# Shaping a minibinder against a peptidyl-prolyl isomerase

The target is a peptidyl-prolyl cis-trans isomerase from Gammaproteobacteria, or possibly one domain of it: MTTTALAAESSVTELKTIDTKVGDGAKATPGTRVTVDYTGWLYDPAAKDHHGRKFDSSRDRGEPISFELGFGRVIEGWDRGISGMRVGGRRELIIPADMAYGAQGQGQSIPPNAPLIFDVELEDVLQ

The starting design is an 89-residue minibinder: MRPEHRRIFRMFLRMAREDPEHAADVIEYMRRRVQEEAPDLARALAEAREQYVEALRRSPEAALEVLLSPEFQRLFERFLEAMGPNRVL

Predicted complex (target, then binder):
Amino acid sequence: MTTTALAAESSVTELKTIDTKVGDGAKATPGTRVTVDYTGWLYDPAAKDHHGRKFDSSRDRGEPISFELGFGRVIEGWDRGISGMRVGGRRELIIPADMAYGAQGQGQSIPPNAPLIFDVELEDVLQ
Amino acid sequence: MRPEHRRIFRMFLRMAREDPEHAADVIEYMRRRVQEEAPDLARALAEAREQYVEALRRSPEAALEVLLSPEFQRLFERFLEAMGPNRVL
Repeated sequence: MTTTALAAESSVTELKTIDTKVGDGAKATPGTRVTVDYTGWLYDPAAKDHHGRKFDSSRDRGEPISFELGFGRVIEGWDRGISGMRVGGRRELIIPADMAYGAQGQGQSIPPNAPLIFDVELEDVLQ
Repeated sequence: MRPEHRRIFRMFLRMAREDPEHAADVIEYMRRRVQEEAPDLARALAEAREQYVEALRRSPEAALEVLLSPEFQRLFERFLEAMGPNRVL
């Protein structure tokens, strides 16, 4: 990959998912209730592994979160990006702003038009 | 339909095209989810599921037409309204 191609990859225009561990348990599909641990950072093309400022982690609170997958309880990048994971799996989600918090951002933590990167671990699926 | 509800509906349609039988399971989940809080909506979702399954026996295209109908889109939006705006993340 050339220097120009590396610079082009610094922009986030589509959802990307990278399994860092493939689970062997139950599959997360739309219409199931999932439980995940996660850490989220602002996407920063200049940072190591593109991890800019960390803005949230379930691990800092000491408990995972649960939600109904596929019904907009979470940002679109999560609903689409977590689908297909299996329990025990770990996935990196690189999410364009329009599948995250868009032009409005979110409170003090997420500025307008910010792409995000998450590390997500699927702990449980309840049908 | 509100823009965020339309986005969720488009995600549902994408899943339904890829796995039509799972779409019936999702509609059943929706029915169960609102059974106690909105029994009239639950009944309408049960009827929609039956129409969808019957259409699916004919073809995936017929089943998709059920989901694209204004009637089903209104039910889907009523379901999202009943779930409330509670974003977890």

The site on the target includes a loop running from Gly70 to Ile75 and a helix carrying Glu76, Trp78, Asp79 and Arg80. Around these lie Thr29 and Pro30 in another loop, and the strand residues Gly31, Tyr38, Ile65 to Glu68 and Phe118.

Nothing here is measured: the structures are computed, and each change in binding is a model's assessment of the predicted interface. Every trial modifies the running best and is compared with it. Swaps always refer to binder residues.

## Around target Phe71

Problem 1. What does Met30→Pro do in the binder's helix 2?

Solution. Predicted affinity decreases. Met30 rests against target Phe71, whereas proline hardly reaches it, and binder Tyr29 also loses contact with target Gly31. Proline lacks the amide hydrogen that a helix needs, so it probably disturbs the backbone as well. The starting design remains the running best.

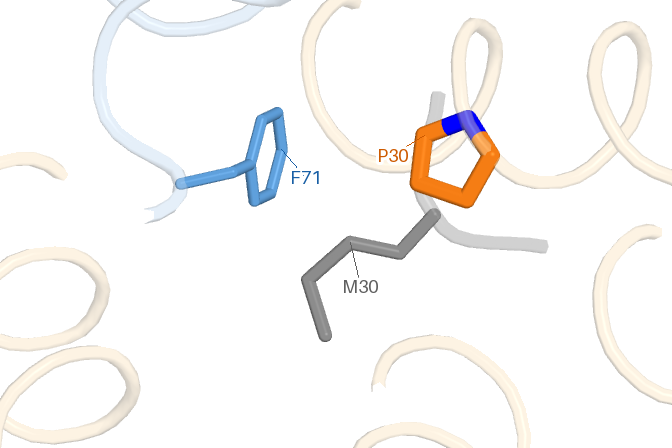
Met30→Pro beside target Phe71, with the old side chain in gray, the new one in orange and target residues in blue. Throughout, dashed lines are the polar contacts of just the one model drawn; the description keeps to bonds found in a majority of the models.

Problem 2. How does Phe79→Trp, in helix 5, fare?

Solution. It is predicted to bind worse and is dropped. Both rings contact target Phe71, but with tryptophan present, binder Met83 no longer does. The larger ring may crowd a group of side chains that already fit together.

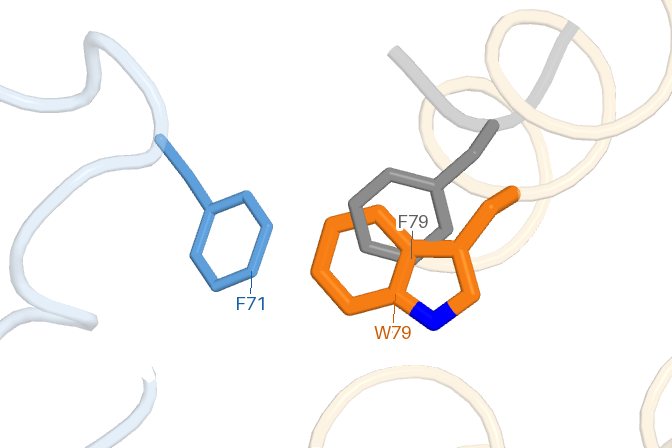
Phe79→Trp beside target Phe71.

Problem 3. What follows from Met83→Ala, one turn further along helix 5?

Solution. The swap is expected to reduce affinity and is not kept. Methionine lies against target Phe71 and Arg73, while alanine only grazes Arg73. A methyl group seems too short to cover this surface.

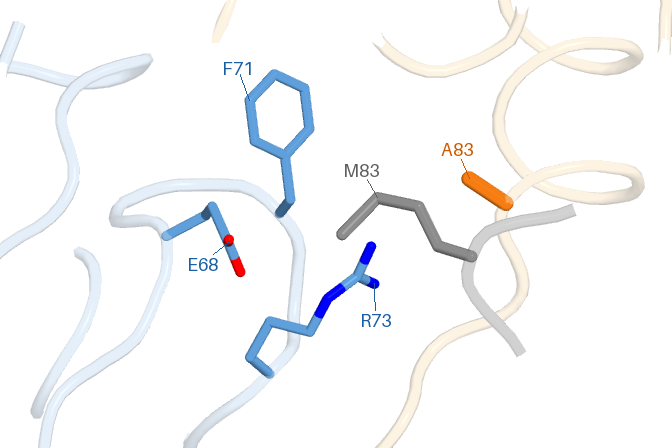
Met83→Ala with target Glu68, Phe71 and Arg73.

## Opposite the target's helix

Problem 4. What is the effect of Arg14→Asp in helix 1?

Solution. Predicted affinity increases, and this becomes the running best. Arg14 places a positive charge near target Arg80, and aspartate turns that likely repulsion into a salt bridge. Elsewhere, binder Val26 takes over from Met15 against target Pro30, and binder Tyr29 gains a hydrogen bond to target Glu68.

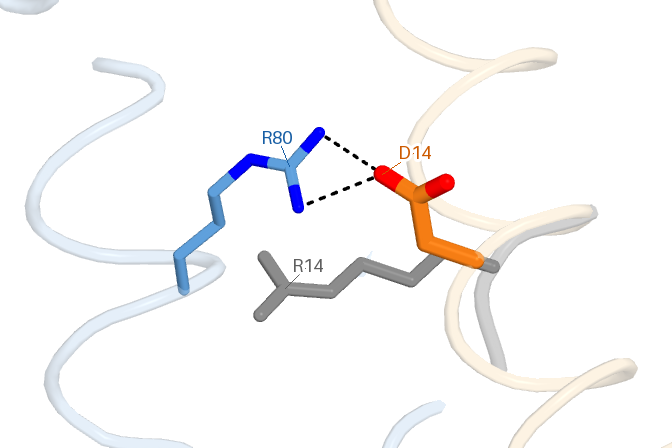
Arg14→Asp opposite target Arg80.

Problem 5. How does Asp14→Ile compare?

Solution. It underperforms in silico, so Asp14 stays. Isoleucine makes no lasting contact with the target, and both the salt bridge to target Arg80 and binder Tyr29's hydrogen bond disappear. This suggests that the opposite charge is useful in itself, beyond the removal of a repulsion.

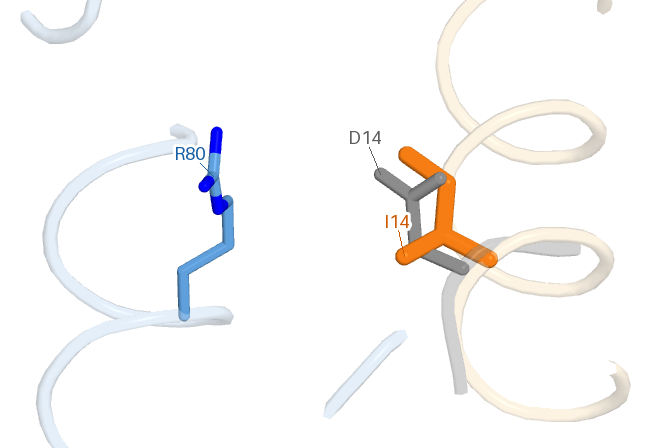
Asp14→Ile opposite target Arg80.

Problem 6. What about Asp14→Tyr + Glu50→Arg, in helices 1 and 3?

Solution. The pair is predicted to be deleterious and is discarded. Tyrosine finds no steady partner to replace target Arg80, and position 50 has no steady target contact with either residue. Hydrogen bonds from binder Tyr29 to target Glu68, and from the backbone of binder Gly84 to target Arg73, are also lost. The missing salt bridge is a plausible cause, though an indirect effect of Arg50 cannot be excluded.

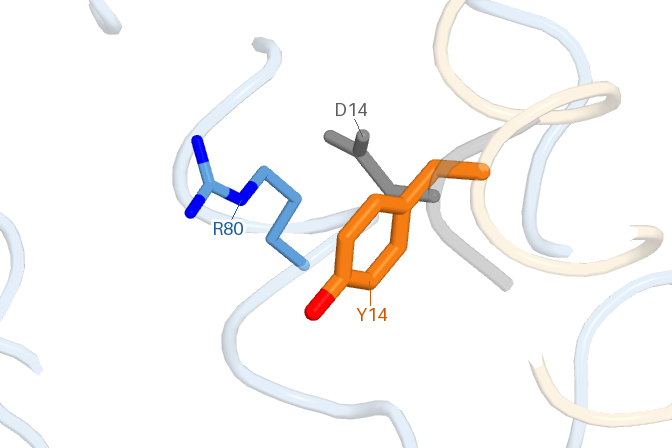
Asp14→Tyr opposite target Arg80.

## Facing target Glu68, Phe71 and Arg73

Problem 7. How does helix 5 take Met83→Glu?

Solution. The variant is predicted to bind worse, and Met83 stays. Glutamate forms a salt bridge with target Arg73 but gives up methionine's packing against target Glu68, Phe71 and Arg73. Hydrogen bonds to Arg73 from the binder backbone at 83 and 86 vanish too, as does binder Tyr29's bond to Glu68. Together with the alanine trial, this suggests that a long nonpolar side chain is worth more here than a charge pair.

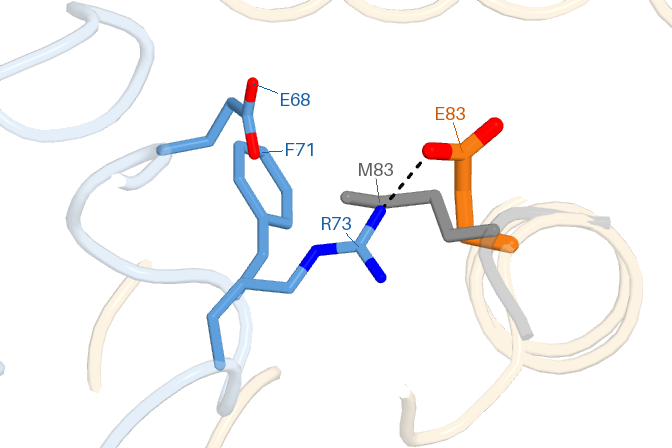
Met83→Glu with target Glu68, Phe71 and Arg73.

Problem 8. What happens with Phe79→Glu + Leu80→Phe, neighbors in helix 5?

Solution. Predicted affinity decreases sharply, and neither swap is kept. Beforehand, Phe79 sits against target Phe71 and Leu80 just brushes it. The variant cannot be placed reliably on the target, so there are no new contacts to read. A charge in this nonpolar cluster is probably costly, but added bulk at 80 may share the blame.

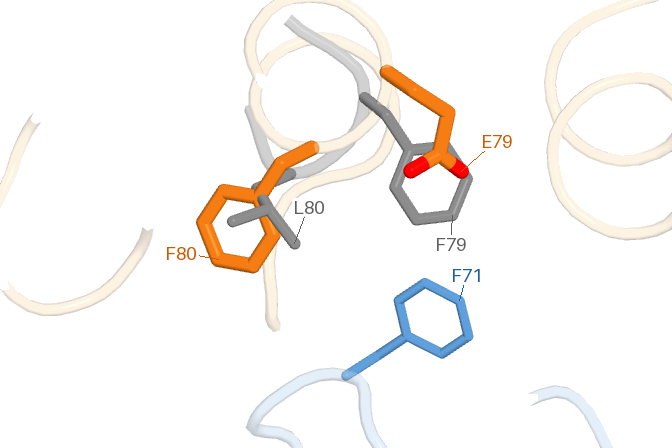
Phe79→Glu + Leu80→Phe with target Phe71.

Problem 9. What comes of Arg33→Val + Leu80→Ile, in helices 2 and 5?

Solution. The combination underperforms in silico and is set aside. Valine removes a positive charge near target Arg73, but also the salt bridge to target Glu68. Binder Tyr29 loses its hydrogen bond to Glu68, and binder Val26 leaves target Pro30. Binder Ile80 and Phe76 both gain contact with target Phe71, which apparently does not compensate, although the two swaps cannot be weighed separately.

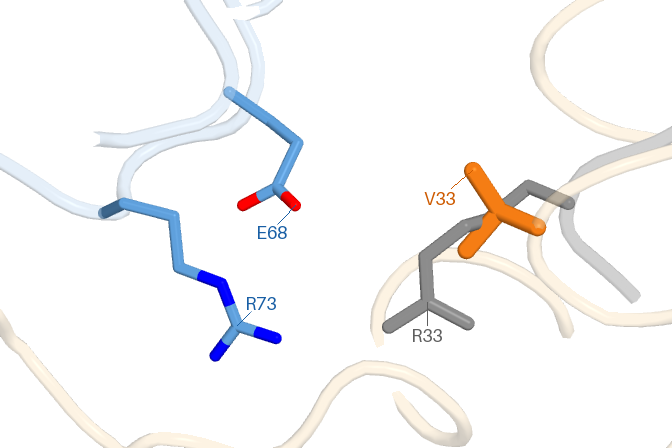
Arg33→Val with target Glu68 and Arg73.

## Helix 1 and other contact points

Problem 10. What is the result of Met15→Trp + Asn86→His, in helix 1 and the C-terminal loop?

Solution. The pair is expected to enhance affinity, and both swaps enter the running best. Met15 scarcely meets target Pro30, whereas the broad tryptophan ring spans target Pro30, Gly70, Asp79 and Arg80. His86 keeps the backbone hydrogen bond that asparagine makes to target Arg73. The added packing makes Trp15 the likelier contributor, but neither swap is tested alone.

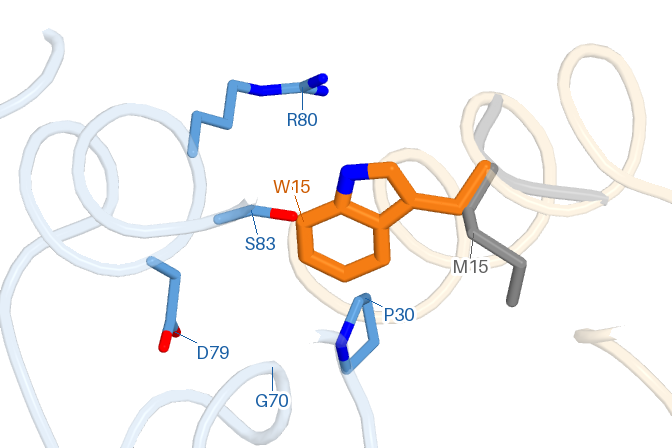
Met15→Trp with target Pro30, Gly70, Asp79, Arg80 and Ser83.

Problem 11. How does Ile8→Tyr + Met30→Gln, in helices 1 and 2, turn out?

Solution. It is predicted to bind far worse and is dropped. Ile8 contacts target Phe71 and Gly72, while tyrosine retains only Gly72. Gln30 still reaches Phe71, but offers a polar amide in place of methionine's nonpolar tip. Binder Trp15 also loses target Arg80. Both swaps plausibly weaken the nonpolar enclosure of Phe71, and their shares are unknown.

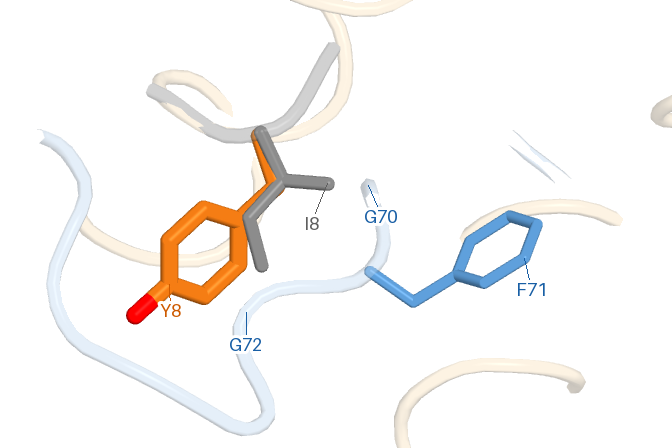
Ile8→Tyr with target Gly70, Phe71 and Gly72.

Problem 12. What does Arg7→Met do near the start of helix 1?

Solution. The swap is predicted to be neutral, and Arg7 stays. Methionine preserves the packing against target Glu76 but cannot form arginine's salt bridge with it. That bridge seems to add little, perhaps because water competes for both charges.

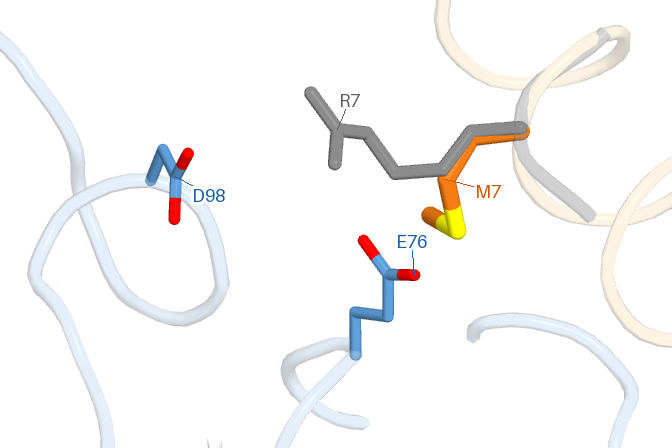
Arg7→Met with target Glu76 and Asp98.

## Helix 2 along target Thr29 to Gly31

Problem 13. How does His22→Leu, early in helix 2, affect the design?

Solution. It outperforms the running best in silico and replaces it. Histidine touches target Thr29 and hydrogen-bonds both to it and to the backbone of target Pro30. Leucine forgoes these bonds and nestles against both residues. The threonine methyl and proline ring probably suit a nonpolar partner, which also costs less to strip of water.

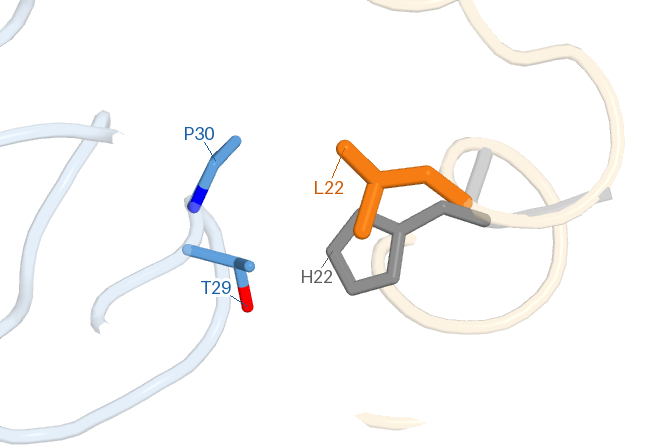
His22→Leu with target Thr29 and Pro30.

Problem 14. What changes with Leu22→Met + Tyr29→Ala, both in helix 2?

Solution. Predicted affinity is about the same, so Leu22 and Tyr29 remain. Methionine covers target Thr29 and Pro30 as leucine does. Alanine keeps target Gly31, but loses tyrosine's packing against target Glu68 and Phe71 and its hydrogen bond to Glu68. The contacts do not explain why this costs so little. Unless Met22 compensates, that hydrogen bond probably has little part in the earlier outcomes.

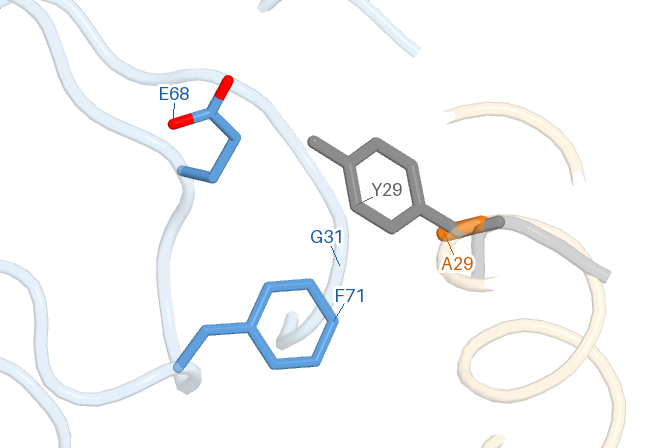
Tyr29→Ala with target Gly31, Glu68 and Phe71.

## Helix 1 and the C-terminal loop

Problem 15. How does Trp15→Phe + Arg87→Leu, in helix 1 and the C-terminal loop, perform?

Solution. The pair is expected to reduce affinity and is not kept. The smaller ring holds target Pro30 but misses Gly70 and Asp79. Arg87 lies along target Arg73 and Val74, whereas leucine only skims Arg73. Binder Met11 trades target Glu76 for Gly70, and binder Arg7 loses its salt bridge. Both swaps shrink the contact surface, so either could be responsible.

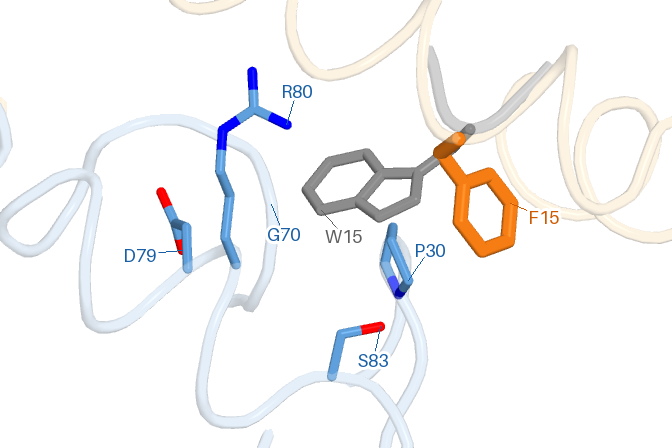
Trp15→Phe with target Pro30, Gly70, Asp79, Arg80 and Ser83.

Problem 16. What is the effect of Arg10→Gln in helix 1?

Solution. Predicted affinity is essentially unchanged, and Arg10 stays. Either residue makes only a glancing contact with target Arg80, so this position is probably too peripheral for its charge to matter much.

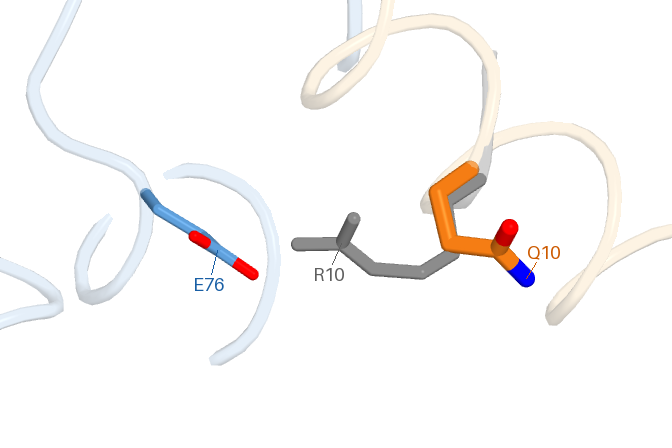
Arg10→Gln with target Glu76.

Problem 17. What follows from Phe79→Met + Leu89→Glu, in helix 5 and at the binder's C-terminus?

Solution. The combination is predicted to be deleterious and is discarded. Met79 still contacts target Phe71. Leu89 fills a pocket of target Tyr38, Val74, Ile75, Trp78 and Phe118, and of these glutamate keeps only Tyr38, adding a hydrogen bond to it. Glu89 also loses the backbone hydrogen bond with target Arg73 and sits near the like charge of target Asp56. Binder Trp15 gains target Ser83. Emptying the nonpolar pocket is the likeliest cause, though Met79 may contribute.

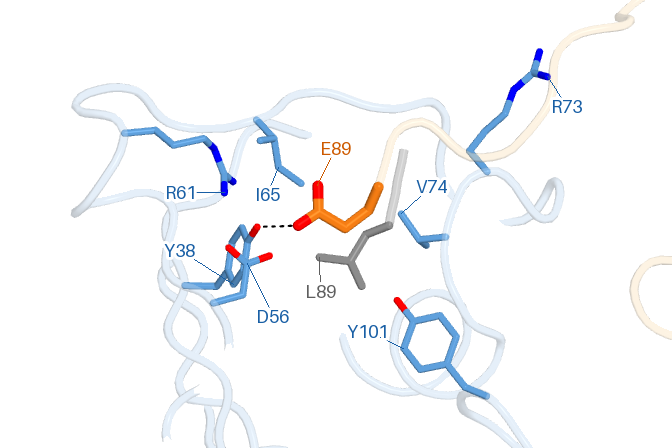
Leu89→Glu with target Tyr38, Asp56, Arg61, Ile65, Arg73, Val74 and Tyr101.

## What this target wants

The overall best design comes from trial 13, carries Arg14→Asp + Met15→Trp + His22→Leu + Asn86→His, and is predicted to bind far better than the start: MRPEHRRIFRMFLDWAREDPELAADVIEYMRRRVQEEAPDLARALAEAREQYVEALRRSPEAALEVLLSPEFQRLFERFLEAMGPHRVL

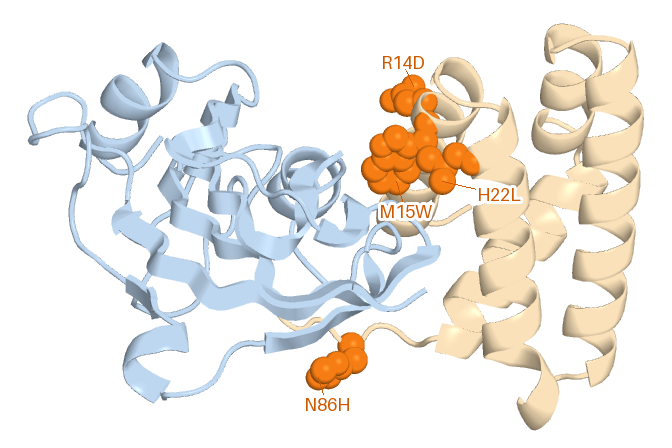
The whole final complex, with the target in pale blue, the binder in pale orange and the side chains that differ from the start as orange spheres.

The predictions favor a close-fitting nonpolar enclosure of target Phe71, built from binder Ile8, Val26, Met30, Phe79 and Met83. They also favor a C-terminal loop that hydrogen-bonds to target Arg73 through its backbone and places Leu89 in the pocket by target Trp78 and Phe118. Binder Val88 against target Ile65 and Phe67, and Met11 against the target's helix, add packing, though neither is varied.

Around this core, the predictions favor an acid at binder position 14, facing target Arg80, and a nonpolar side chain at 22, over target Thr29 and Pro30. Paired swaps give less certain support to a broad aromatic ring at 15 and to arginine at 33 and 87. Positions 7 and 10, and perhaps 29, appear tolerant.

The features to avoid, by these predictions, are a positive charge at 14, proline at 30, tryptophan at 79, a very short side chain at 83, and polar or charged groups in place of the nonpolar contacts at 30, 79, 83 and 89, even where they offer a new salt bridge or hydrogen bond.